Client: The target is a bacterial nucleotidyltransferase domain-containing protein, or possibly one domain of it: MAKKKIKTIIEYLKNLLEKRGFEIDKIILFGSYVRGNYREDSDVDIVVISKDFSGKDIFERAKMLGDIEWLLMEKFLIPLDIITMSPEDFKKGISPISQYAKEGEVIYG

The starting design is a 66-residue minibinder: ERSFEGVAGHLLKQAARYLEEQGADREKRERIIEKLKDILEPAKDDEDFERKIERAAEPFKAFLRQ

Predicted complex (target, then binder):
Amino acid sequence: MAKKKIKTIIEYLKNLLEKRGFEIDKIILFGSYVRGNYREDSDVDIVVISKDFSGKDIFERAKMLGDIEWLLMEKFLIPLDIITMSPEDFKKGISPISQYAKEGEVIYG
Amino acid sequence: ERSFEGVAGHLLKQAARYLEEQGADREKRERIIEKLKDILEPAKDDEDFERKIERAAEPFKAFLRQ
């Protein structure tokens, strides 16, 4: 089942991030995989919520995340789109992305 | 096992998404993204990559201040 494979990928992602020193608040799945209208080549849209992203711009966050998206795509052969978010931005819910995240499925956290 | 291409690709996607969320005009978004892509050309080593990231941040932030 596609959902089971996605949960496996997210568990692997969580462990990878924790090994790199992240404290993970939530990992949320959203987009086509939540709606059930995905295709075999659809991106897996994931939001990682961590206090470690608080006060960091997208350039700092890219350096912190590194090449995790690339590594996961190579291992699982599924394209991932990882979005980083602070707990504060998630709670406020002002941006469209934070609104999508609030409508998503919480896989961890 | 760092992939500089992977990090740059992620950054360009996030920059484009952020600009779209800010309501930036498509033509303006494409121009700044192309500039970032040119700055983020393949790095030679870790120090070069760090400099490219720092160089990319300023024009992006300047664009947002307009």

Where does it sit?

Consultant: Against the target's helical surface from I58 to W70, the strand from L80 to T84, and the region around P96 and I97. All structures and binding effects here are computed predictions, not experimental measurements.

Client: What does Y18E do in the binder's first helix?

Consultant: Predicted affinity rises, making this variant the incumbent, our best so far. Y18 has no stable contact, whereas E18 grazes target I58, and binder Q14 now rests against I58 too. These small changes only partly explain the gain.

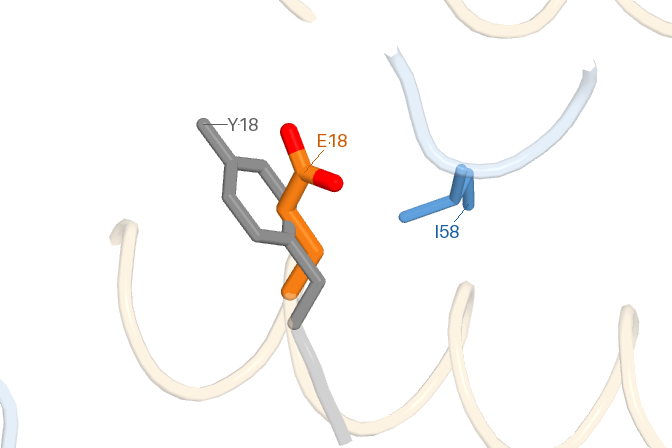
Y18E near target I58, with the old side chain gray, the new one orange and target residues blue. Each close-up shows one of several predicted models, with close polar atoms joined by dashes; the discussion ignores those that don't recur across predictions.

Client: And L11M/E21Q, in the same helix?

Consultant: It is expected to be a weaker binder, so we keep the incumbent. M11 retains target F59 and A62 but loses I58, and binder V7 loses A62. Q21 adds target I97 to its P96 contact. Branched leucine may fit the hydrophobic patch better, though neither substitution is isolated.

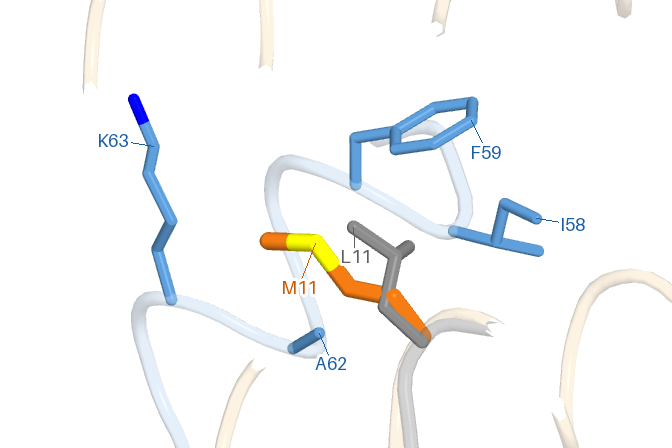
L11M beside target I58, F59, A62 and K63.

Client: What about S3F/K13I/R17K?

Consultant: Predicted affinity falls sharply, and the variant is dropped. No reliable pose emerges. In the incumbent, loop residue S3 touches target W70 and makes a backbone hydrogen bond to D67. On helix 1, K13 forms salt bridges with target E69 and D81, and R17 with D81. Isoleucine cannot pair with acids and lysine is shorter than arginine, which may both matter.

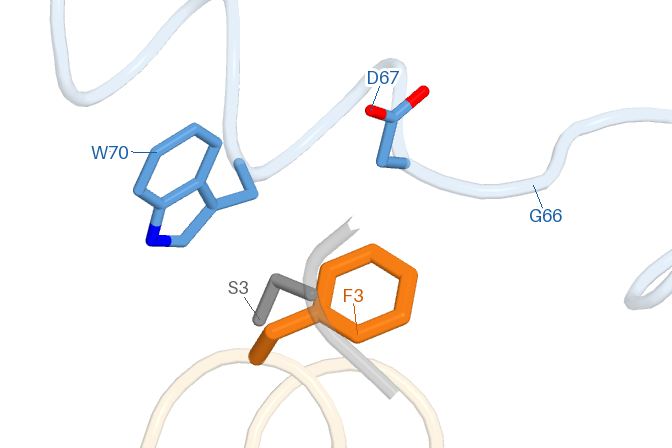
S3F with target G66, D67 and W70.

Client: How does S3N/K61Y fare?

Consultant: We expect a stronger binder, and both substitutions carry forward. N3 keeps the backbone hydrogen bond and W70 contact while also nestling against target D67. On helix 3, Y61 trades lysine's salt bridge with target D57 for a hydrogen bond, and lies against D57 and F59. Tyrosine plausibly suits this border between polar and hydrophobic surface, but either change could be responsible.

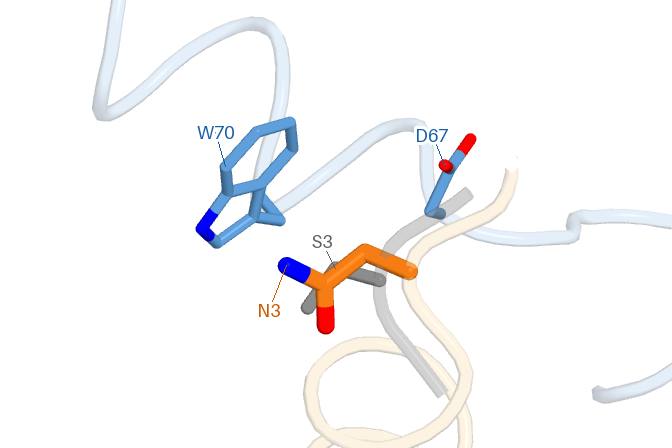
S3N next to target D67 and W70.

Client: What happens with E1K/A56K?

Consultant: Predicted affinity falls steeply, leaving the incumbent in place. Terminal E1 only brushes target D67, as A56 on helix 3 does F59. A long, charged lysine may be unwelcome beside that aromatic ring, but the variant has no trustworthy pose to show it.

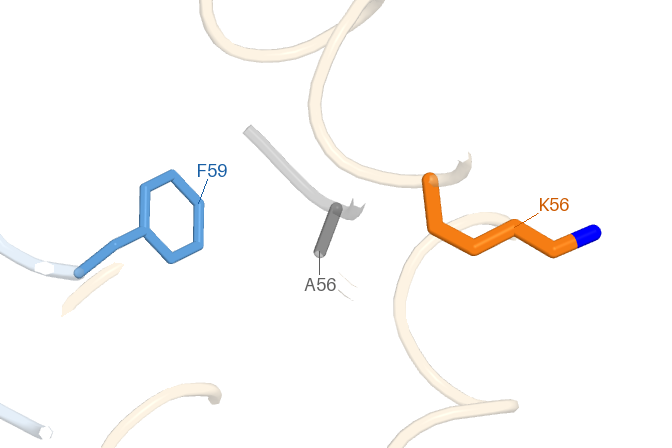
A56K near target F59.

Client: And R2M/K37R/P42G?

Consultant: This is expected to be a stronger binder and becomes the incumbent. In the opening loop, M2 lies against target D67, which R2 only skims. Position 37 in helix 2 and position 42 in a loop make no lasting contact before or after. Binder E54 takes over the salt bridge to target K63 from E50, which stays in contact. The credit cannot be divided.

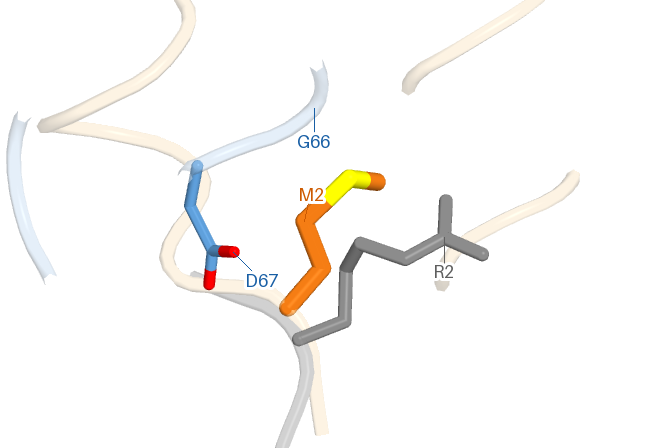
R2M beside target G66 and D67.

Client: What does M2H/K13R give?

Consultant: Predicted affinity falls, so neither is kept. H2 leaves target D67, and binder N3 loses its backbone hydrogen bond there. R13 still pairs with target E69 but gives up lysine's salt bridge to D81 and hydrogen bond to the L80 backbone. Positive charge alone may not suffice here, although the loop changes could also explain the loss.

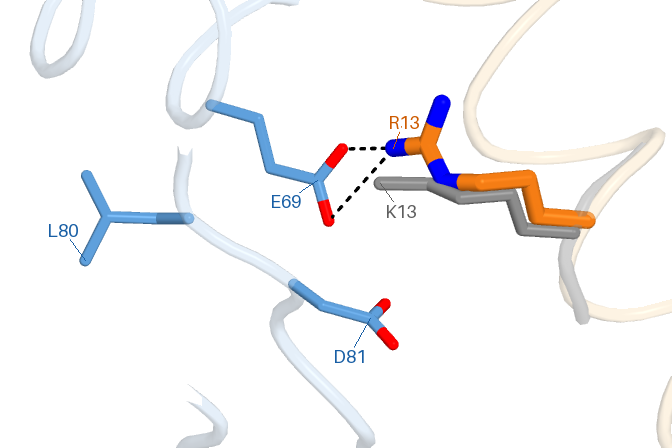
K13R among target E69, L80 and D81.

Client: What about H10W, on helix 1?

Consultant: Predicted affinity rises, and W10 joins the incumbent. Like histidine, it contacts target A62, L65 and E69, but it also reaches R61 and exchanges the hydrogen bond to E69 for one to the I82 backbone. Binder E18 also settles against target I58. The larger indole probably fills the space between the target's helix and strand while anchoring its NH.

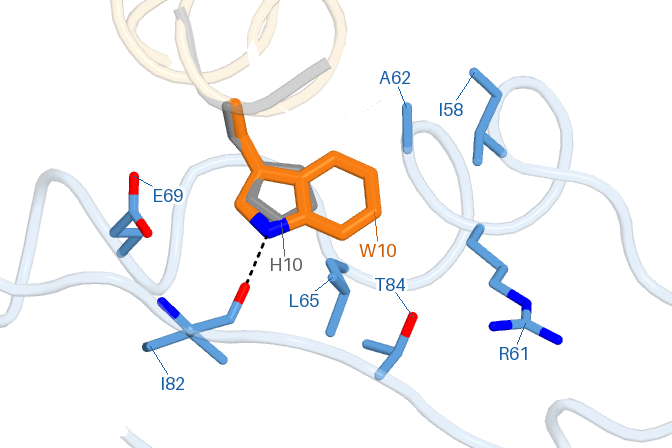
H10W with target residues including R61, A62, L65, E69 and I82.

Client: How about K13E/E18P/I53V?

Consultant: A far weaker binder is expected, so it is set aside. Its pose is too uncertain to read. E13 would put negative charge by target E69 and D81, proline could disrupt helix 1 where E18 meets target I58, and valine shortens the helix 3 side chain touching target F59 and K63. Any of these could contribute.

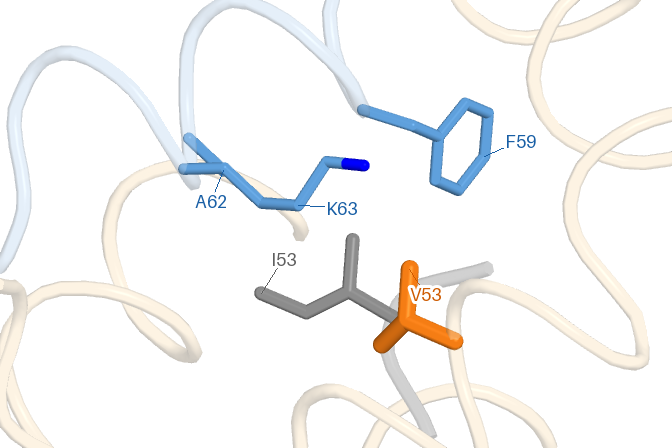
I53V, overlaid on the earlier design's pose, with target F59, A62 and K63.

Client: And V7N/R17I/A57M?

Consultant: Predicted affinity falls a long way, and the incumbent stays. On helix 1, polar N7 keeps target G66 and D67 but loses A62. I17 cannot bridge to target D81 and scarcely reaches I83, while binder E18 loses I58. On helix 3, M57 touches target F59 just as alanine does. The lost salt bridge and nonpolar contacts are likely causes.

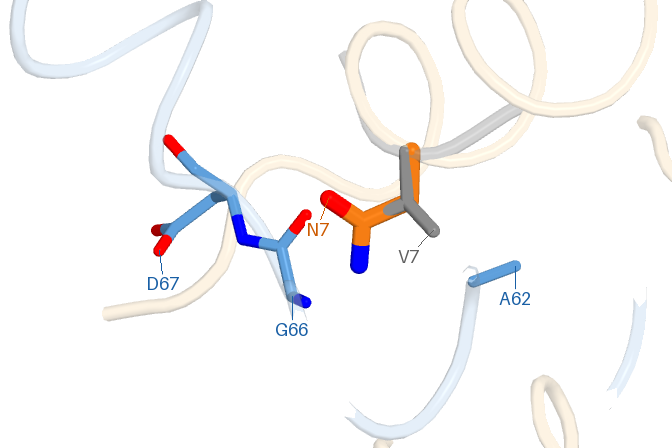
V7N against target A62, G66 and D67.

Client: What does M2N do?

Consultant: Predicted affinity is essentially unchanged, so M2 stays. Asparagine only grazes target D67, while binder R17 picks up target I97. Methionine's closer contact seems dispensable.

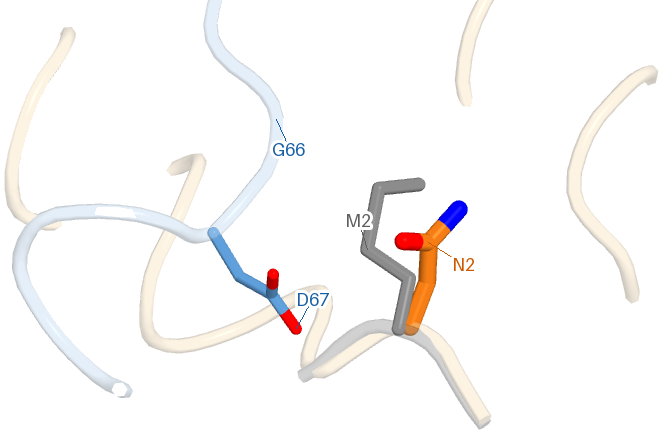
M2N near target G66 and D67.

Client: And E50V, on helix 3?

Consultant: We expect about the same affinity and retain E50. Valine has little contact with target K63, where glutamate rests against it. Since binder E54 supplies the salt bridge, this charge may be unnecessary.

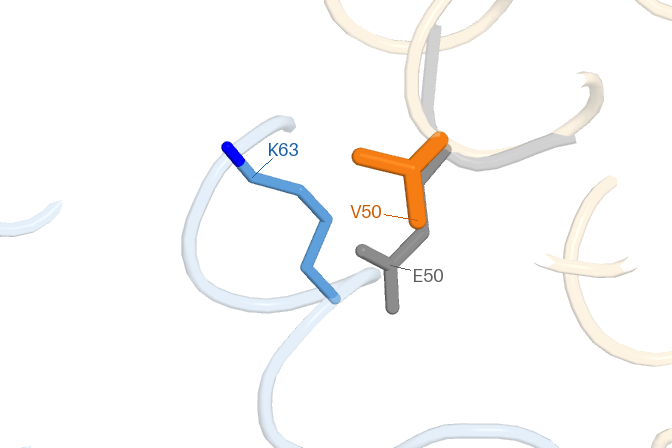
E50V beside target K63.

Client: What comes of N3I/V7Y/R17H?

Consultant: It is expected to be a much weaker binder and is discarded. I3 loses target D67 and W70, and binder M2 also leaves D67. Bulky Y7 reaches target W70 but loses A62. H17 only brushes target D81 and I83, and neither it nor binder K13 bridges to D81. Binder D46 also approaches the like charge of target D67. New contacts from W10 to target E69 and T84 apparently cannot compensate.

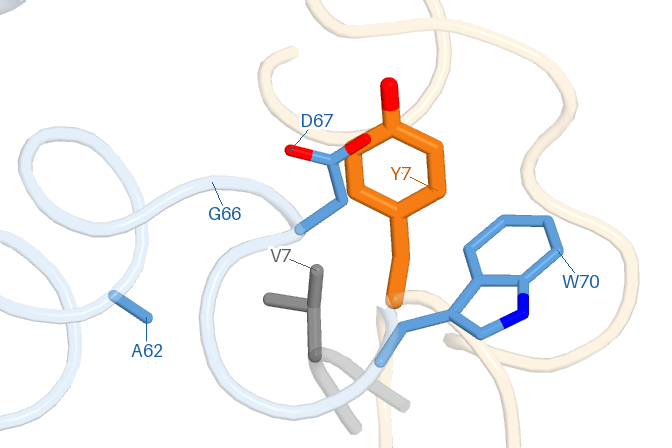
V7Y with target A62, G66, D67 and W70.

Client: What about E18Q?

Consultant: Predicted affinity holds about level, and E18 remains. Glutamine touches target I58 more lightly, while binder R17 gains target I97. Negative charge does not appear essential at this position.

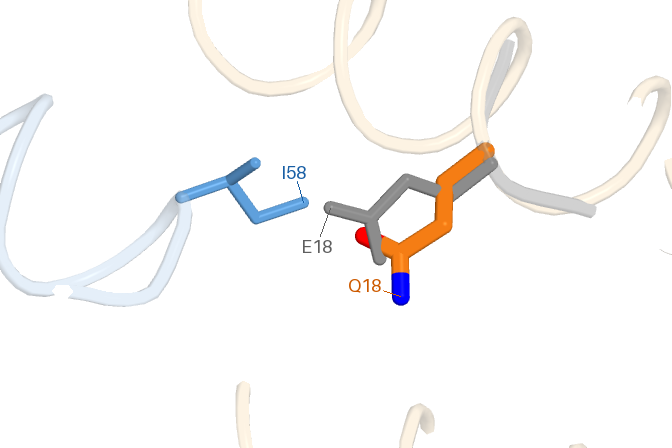
E18Q near target I58.

Client: And A15I/E18F, both on helix 1?

Consultant: Little changes in predicted affinity, so the incumbent stands. A15 skims target I58, whereas I15 rests on F59. F18 and binder F60 lose target I58, but binder W10 gains I58 and T84, and M2 gains G66. The gains and losses may cancel.

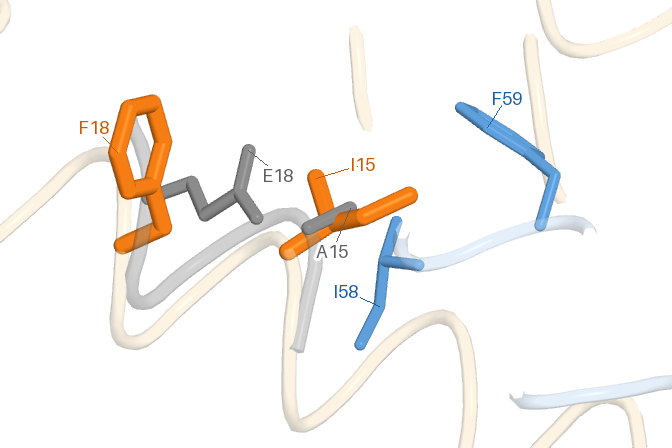
A15I/E18F beside target I58 and F59.

Client: How does E50S fare?

Consultant: It is expected to bind about as well, and is not adopted. Serine hardly reaches target K63, and binder M2 adds target G66. As with valine, loosening this contact seems to cost little.

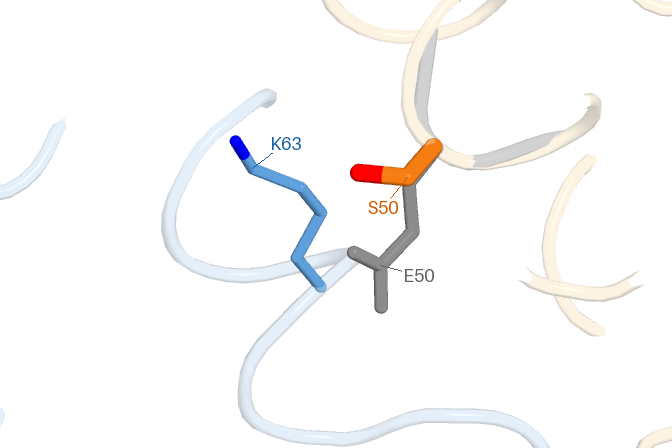
E50S next to target K63.

Client: Which design is best overall?

Consultant: The one carrying R2M/S3N/H10W/Y18E/K37R/P42G/K61Y. It has a confidently modelled interface and is expected to be a far stronger binder than the start: EMNFEGVAGWLLKQAARELEEQGADREKRERIIEKLRDILEGAKDDEDFERKIERAAEPFYAFLRQ

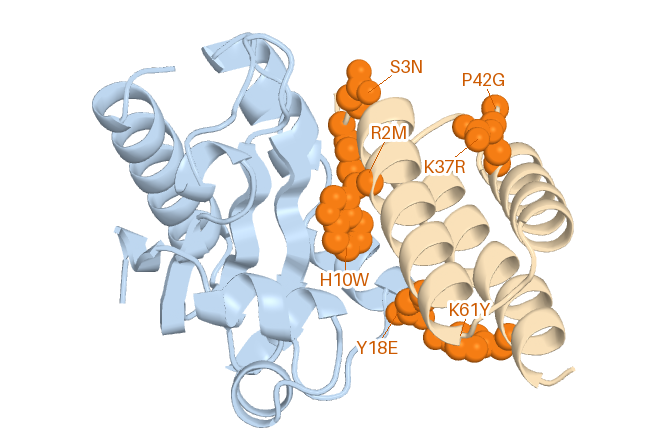
The final complex, with the target pale blue, the binder pale orange and side chains that differ from the start as orange spheres.

Client: So what does this target want from a binder?

Consultant: The predictions favor nonpolar cover over target I58, F59 and A62, supplied by binder V7, L11, I53, A56, A57 and F60. They favor tryptophan at binder position 10, reaching the target's I82 backbone, and K13 and R17 facing acidic E69 and D81. At the edges, binder N3 meets target D67 and W70, Y61 meets D57 and F59, and E54 pairs with K63.

Binder positions 2, 18 and 50 tolerate some variety. The predictions argue against replacing K13 or R17, even with another basic residue, and against polar or bulky residues at 7, lysine at 56 and proline within helix 1. Those warnings all come from combined substitutions, so they are less certain than the preference for W10.